# Mutating a minibinder against Sulfolobales thioredoxin

The target was thioredoxin from Sulfolobales.

Target sequence: MKAKKLILVTSESHPSHKAFLKVTEDLSKELNIEKEIKIEDYSFLTDYGEKDDFGMPFLPQLLIQTEDGKIIPVLTQMPFNQKLQPDPEKGKEEALNKIKNIT

Starting minibinder sequence: SNLTEDELEELIIIVKILIVKVEKESTKVKKKIAAAKAELAKAGGEEEEKLKKKIIKYRTLFQRLYSLDRGLKLLLKEARRRLRRKRRGENN

All structures and binding effects described here were computed rather than measured, and only experiments could confirm them.

## The middle and end of the binder's second helix

Design 1 introduced Tyr66Trp into the second helix of the starting binder, the first reference. The mutation was predicted to be tolerated, without a gain, and was not kept. Tyr66 had hydrogen-bonded to target Asp52 and rested against Asp52 and Met56. Tryptophan, larger and lacking the hydroxyl, lay against target Ser11, Ser13, His14 and Pro15 in a different binding pose.

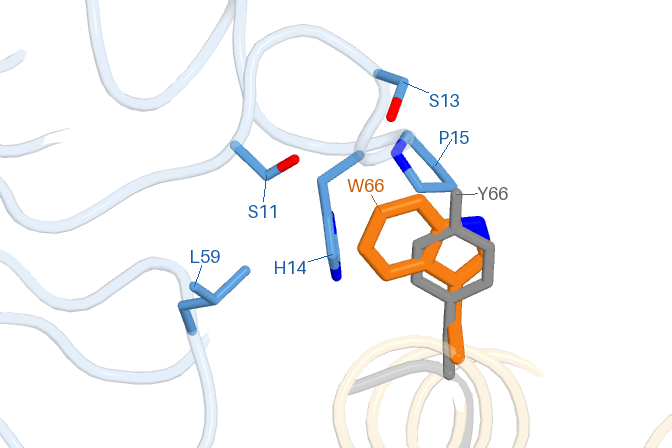
Tyr66Trp, with the old side chain in gray, the new one in orange, and target Ser11, Ser13, His14, Pro15 and Leu59 in blue. These views use one predicted model apiece and draw its polar contacts as dashes; a bond that most other predictions lack is treated as absent in the text.

Design 2 combined Leu3Met, Thr60Ile, Tyr66Trp and Leu74Phe, and it underperformed badly in silico. In the reference, Leu3 in the binder's opening loop lay against target Lys83 and Leu84, and Leu74 against target Gln77. The variant could not be placed reliably, so its contacts offered no explanation.

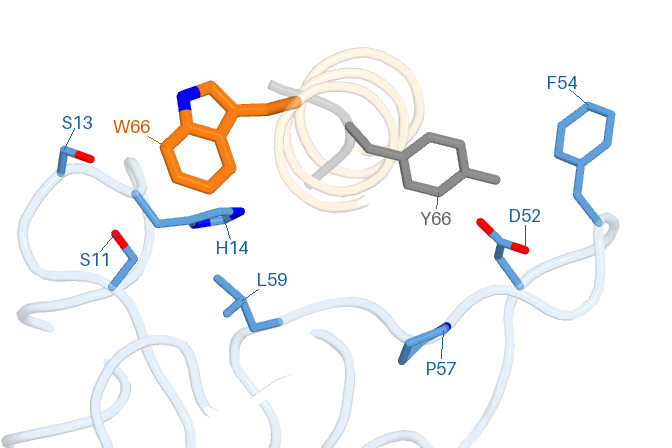
Tyr66Trp with target residues including His14, Asp52, Phe54 and Pro57.

For design 3, with Arg70Asn, Leu74Lys and Glu78Lys, the predicted effect was strongly negative. The original residues formed a stripe along the second helix that met target Phe58, Gln77, Phe80 and Leu84. No dependable complex emerged; changing the charge at all three positions may have disrupted that stripe.

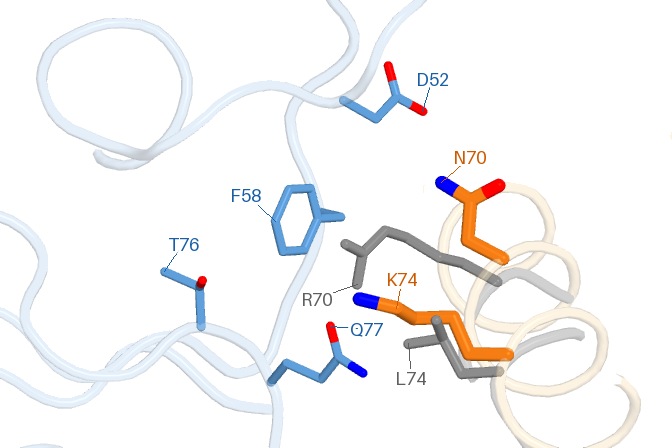
Leu74Lys and Arg70Asn overlaid on the reference pose, with target Asp52, Phe58, Thr76 and Gln77.

Design 4 carried Ser1Thr, Asn2Asp, Phe62Asn and Leu74Arg and was far inferior by the score. Ser1 and Asn2 had only brushed the target around Gln82, as had Phe62 at target Met56. Exchanging two hydrophobic helix residues for polar ones was a plausible cost, but the new pose was too uncertain to tell.

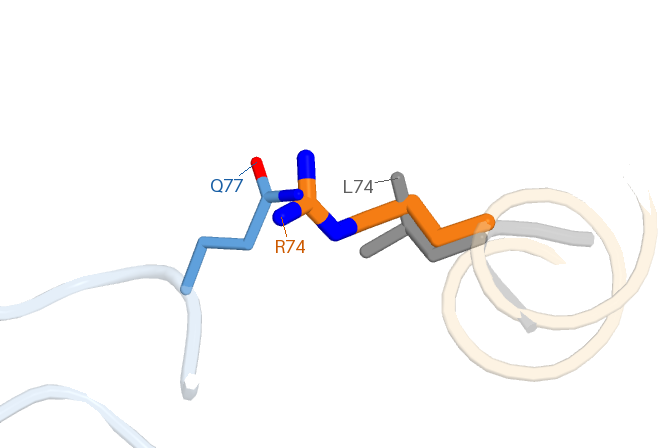
Leu74Arg overlaid on the reference pose beside target Gln77.

With Asn2Ile, Gln63Arg, Ser67Lys and Leu74Phe in design 5, predicted affinity fell sharply. Binder Ser67 had fitted closely, hydrogen-bonding to the backbone of target Leu59 and, through its own backbone, to target His14. A long, charged lysine might not fit there, although four mutations and an unresolved pose left the cause open.

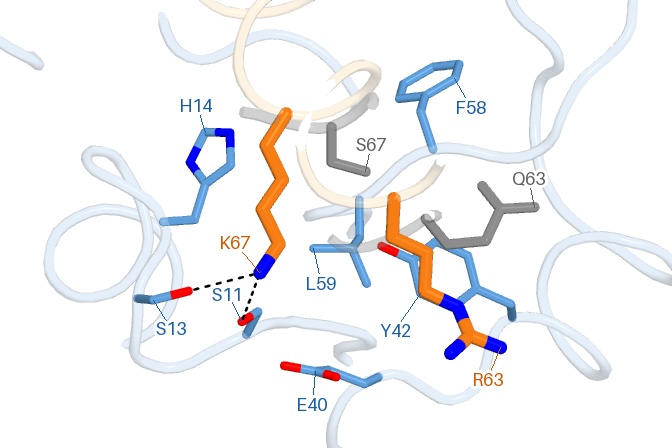
Ser67Lys and Gln63Arg with target residues including His14, Glu40, Tyr42 and Leu59.

Design 6 made the single mutation Glu78Ser, which was predicted to be highly damaging. Glu78, late in the second helix, had lain against target Phe80 and Leu84. Serine held no lasting contact, and the pose changed. Glutamate's carbon stem can cover hydrophobic surface, and serine was probably too short to do so.

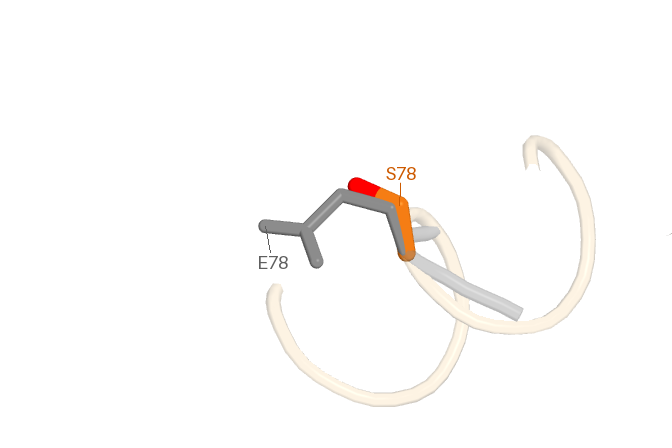
Glu78Ser, with the old binder overlaid on the new pose.

## Around target Glu40, Tyr42 and Gln77

Design 7 contained only Arg64Ala and outperformed the reference in silico. Arg64, midway along the second helix, had formed a salt bridge with target Glu40 and used its backbone to hydrogen-bond to target Tyr42. Alanine kept only the backbone bond, and binder Arg82 also lost its hydrogen bond to the backbone of target Phe80. These losses did not explain the gain. Design 7 became the reference.

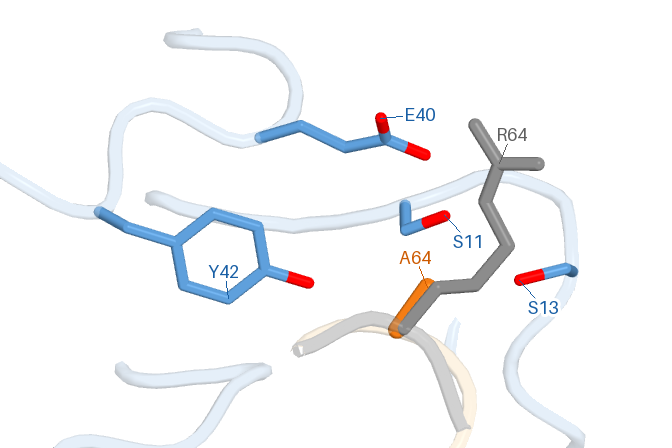
Arg64Ala with target Ser11, Ser13, Glu40 and Tyr42.

Design 8 added Leu74Arg, and predicted affinity fell steeply. Like leucine, arginine lay against target Gln77, but it also formed a salt bridge with target Glu94 in an altered pose. The new charge pair may have come at the expense of a better overall fit.

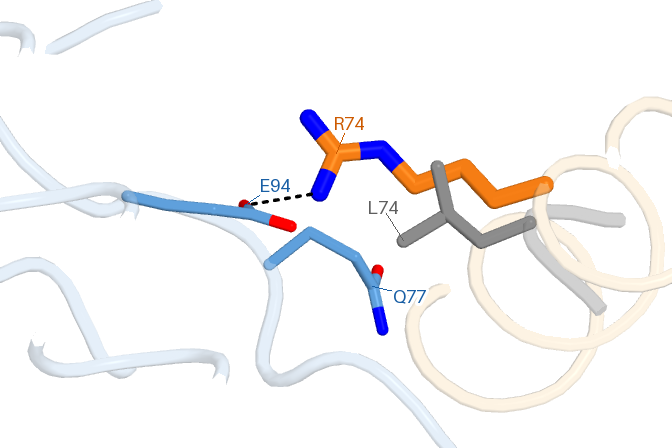
Leu74Arg with target Gln77 and Glu94, the old binder overlaid on the new pose.

Design 9 brought together Glu48Lys, Ile56His and Gln63Val, all in the second helix, and was superior by the score. Position 48 made no stable target contact before or after. Neither had Ile56, but histidine both packed against target Tyr42 and hydrogen-bonded to it, as a polar ring can with tyrosine. Val63 preserved the contact with that tyrosine, binder Arg59 and Thr60 joined it, and Thr60 also reached target Glu40. Although Ala64 lost its backbone bond, fuller coverage of target Tyr42 probably compensated. This design became the reference.

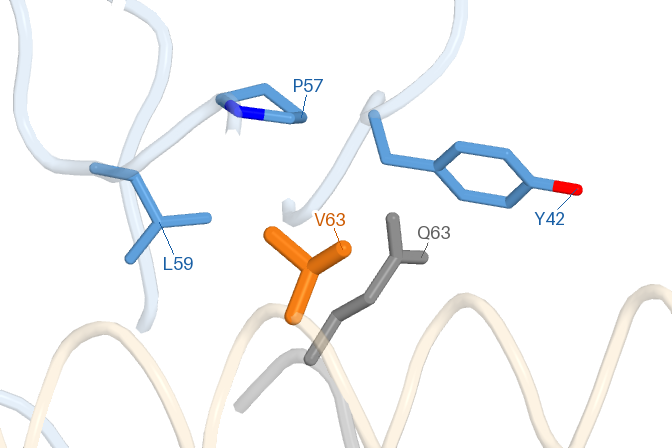
Gln63Val with target Tyr42, Pro57 and Leu59.

Design 10 reversed one of those mutations with His56Ile, and the predicted effect was negative. Position 56 lost its hydrogen bond and packing with target Tyr42, and binder Thr60 also came away from that ring. This isolated a contribution from His56, which stayed in the reference.

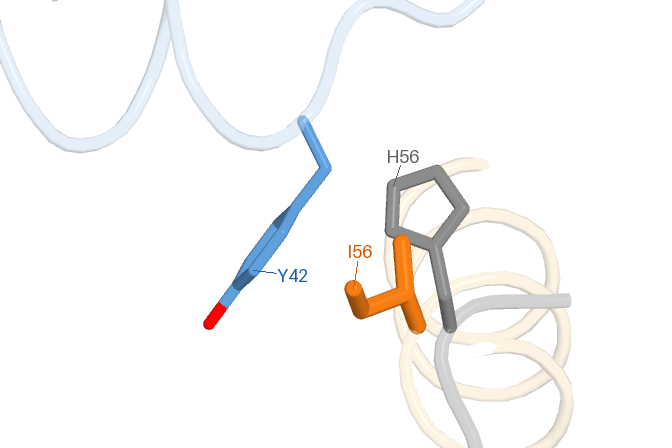
His56Ile beside target Tyr42.

## The target loops around Asp52 and Leu84

Design 11 combined Asn2Ser, Arg59Lys, Tyr66Lys and Leu74Arg. The set was predicted to be tolerated, leaving the reference unchanged. Lys59 still lay against target Tyr42, but Lys66 gave up tyrosine's contacts with target Asp52 and Met56, and binder Phe62 also left that methionine. Arg74 packed against target Gln77 and Phe80 and hydrogen-bonded to Gln77 and the Met78 backbone. Gains at one site may have offset losses at the other.

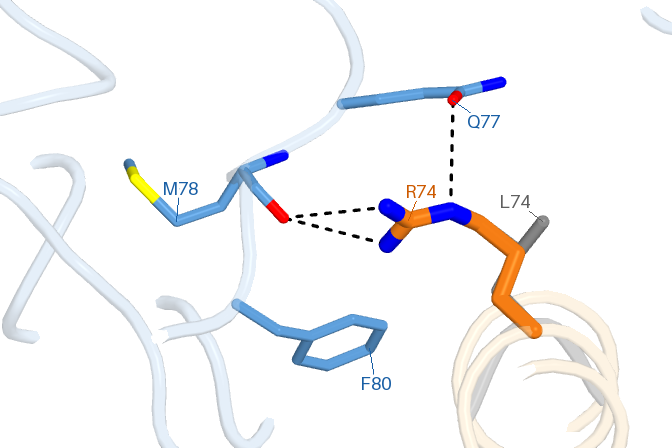
Leu74Arg with target Gln77, Met78 and Phe80.

Design 12, with Leu8Val, Leu11Ile, Leu68Phe and Arg82Pro, underperformed in silico. The two first-helix positions stayed near target Leu84, and Phe68 still met target Pro15. Proline, however, lost Arg82's hydrogen bonds to the backbones of target Asn81 and Gln82, along with its packing on target Leu84. Since proline also disturbs helices, it was the likeliest cause, though it was not tested alone.

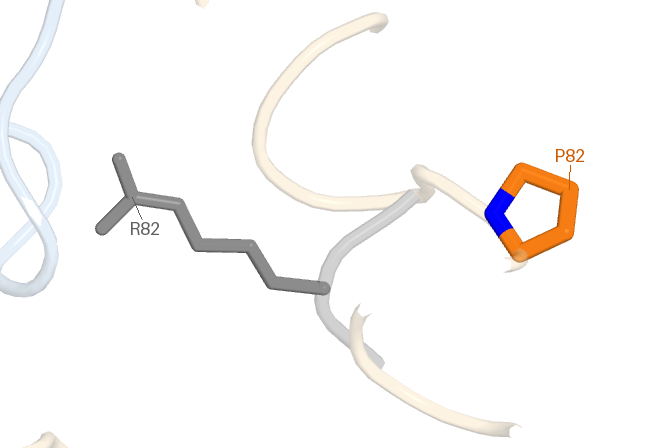
Arg82Pro, with the old binder overlaid on the new pose.

Leu3Gln, Ala64His and Ala79Tyr made up design 13 and were predicted to be severely damaging together. Leu3 had covered target Lys83 and Leu84, whereas both alanines had only grazed the target. Lost hydrophobic contact or crowding by the new rings could have been responsible, but there was no trustworthy pose to inspect.

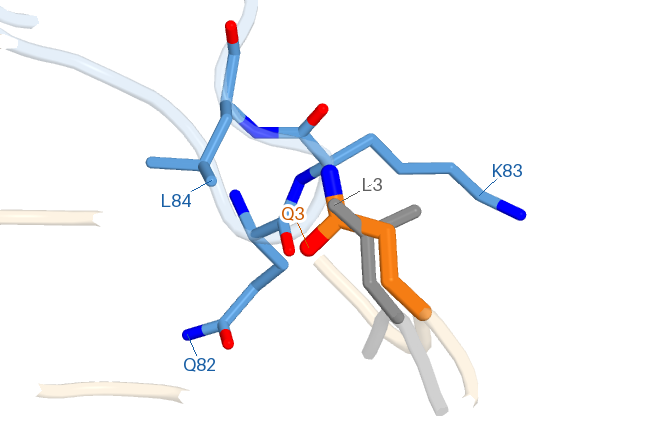
Leu3Gln overlaid on the reference pose, with target Gln82, Lys83 and Leu84.

Design 14 introduced Ser1Tyr, Arg59Gly, Thr60Trp and Tyr66Leu and was greatly inferior by the score. It replaced two partners of target Tyr42, removed the side chain that hydrogen-bonded to target Asp52, and put flexible glycine into a helix. Any of these might have mattered, and the binding geometry remained uncertain.

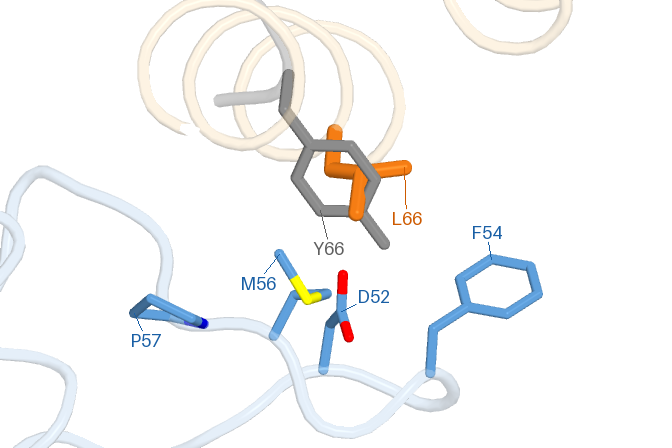
Tyr66Leu with target Asp52, Phe54, Met56 and Pro57.

In design 15, carrying Thr60Ile, Tyr66Trp and Leu75Met, predicted affinity fell. Ile60 still met target Glu40 and Tyr42, while Trp66 kept tyrosine's contacts and added target Phe54. Met75 retained target Phe80 but lost target Leu84. Branched leucine may have filled that patch better than flexible methionine, although the mutations were not separated.

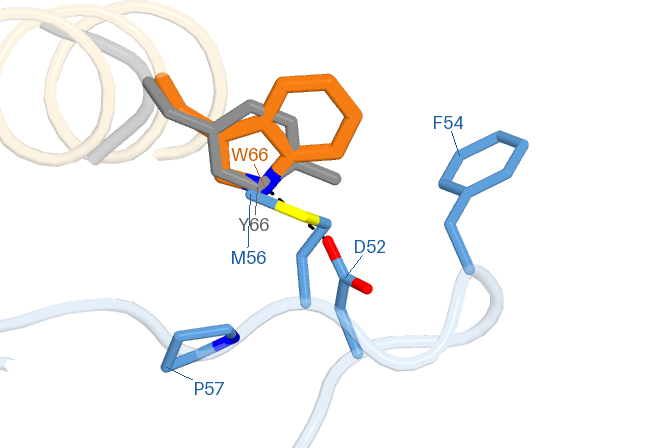
Tyr66Trp with target Asp52, Phe54, Met56 and Pro57.

Design 16 joined Asn2Glu, Leu8Phe and Glu78Tyr, with a strongly negative predicted effect. Phe8 gained packing on target Leu84, and Leu74 on target Phe80. Tyr78 kept that phenylalanine, but both it and Leu3 lost target Leu84. Taken with the serine result, this suggested that position 78 needed a shape able to span both target residues.

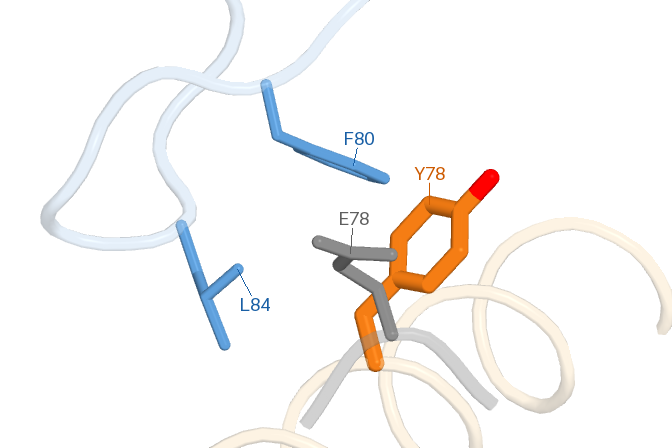
Glu78Tyr with target Phe80 and Leu84.

## The helix face from target Tyr42 to Phe80

Design 17 combined Arg59Lys, Ala64Arg, Gly71Ala and Leu74Arg. It was predicted to be advantageous and became the reference. Lys59 stayed against target Tyr42, and Arg64 restored the salt bridge with target Glu40. Ala71 only skimmed target His14 and Pro15, but may have steadied the helix relative to glycine. Arg74 lay against target Gln77 and Phe80 and hydrogen-bonded to the Met78 backbone. Meanwhile, Leu11 lost target Leu84, Thr60 lost target Glu40, and Ser67 lost its backbone bond to target His14. No mutation could be credited alone. Arginine had been unfavorable at both 64 and 74 in single comparisons, so its value probably depended on the surrounding sequence.

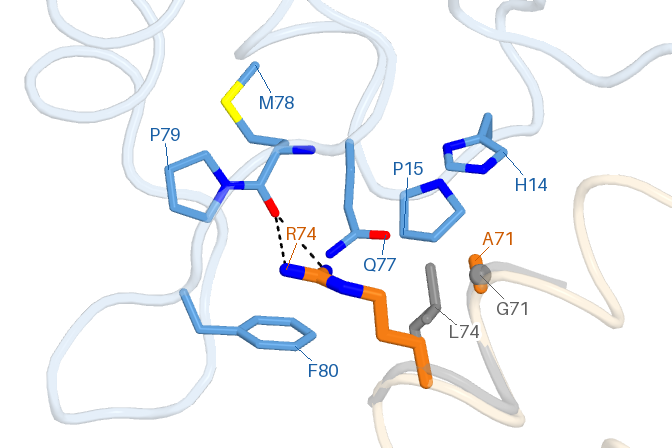
Leu74Arg and Gly71Ala with target His14, Pro15, Gln77, Met78, Pro79 and Phe80.

## The whole interface

Design 17 was the best overall, far superior to the start by the score. It carried Glu48Lys, Ile56His, Arg59Lys, Gln63Val, Gly71Ala and Leu74Arg, and its interface was modelled with confidence.

Final sequence: SNLTEDELEELIIIVKILIVKVEKESTKVKKKIAAAKAELAKAGGEEKEKLKKKIHKYKTLFVRLYSLDRALKRLLKEARRRLRRKRRGENN

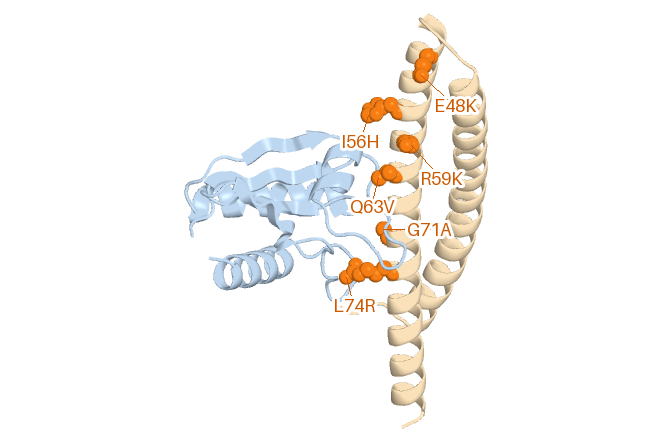
The final complex, with the target in pale blue, the binder in pale orange, and side chains that differ from the start as orange spheres.

The predictions favored a second helix that engaged several target patches at once. Around target Tyr42, they favored a hydrogen-bonding ring at binder position 56, accompanied by packing from Lys59, Thr60 and Val63. In the middle, the best design kept aromatic Tyr66 against target Asp52 and Met56, small polar Ser67 against target Leu59, and long Arg70 against target Phe58. Around target Phe80 and Leu84, it kept hydrophobic Leu3 and Leu75, the reach of Glu78, and Arg82's hydrogen bonds to the target backbone.

Arginine at 74 was favored only conditionally, in a combination where it reached target Met78 and Phe80 rather than Glu94, and the salt bridge from position 64 appeared optional. The clearest changes to avoid were serine at 78 and a return to isoleucine at 56. Less certainly, because they came with other mutations, the predictions also disfavored replacing Leu3, lysine at 67, tyrosine at 78, and glycine or proline at contacting helix positions.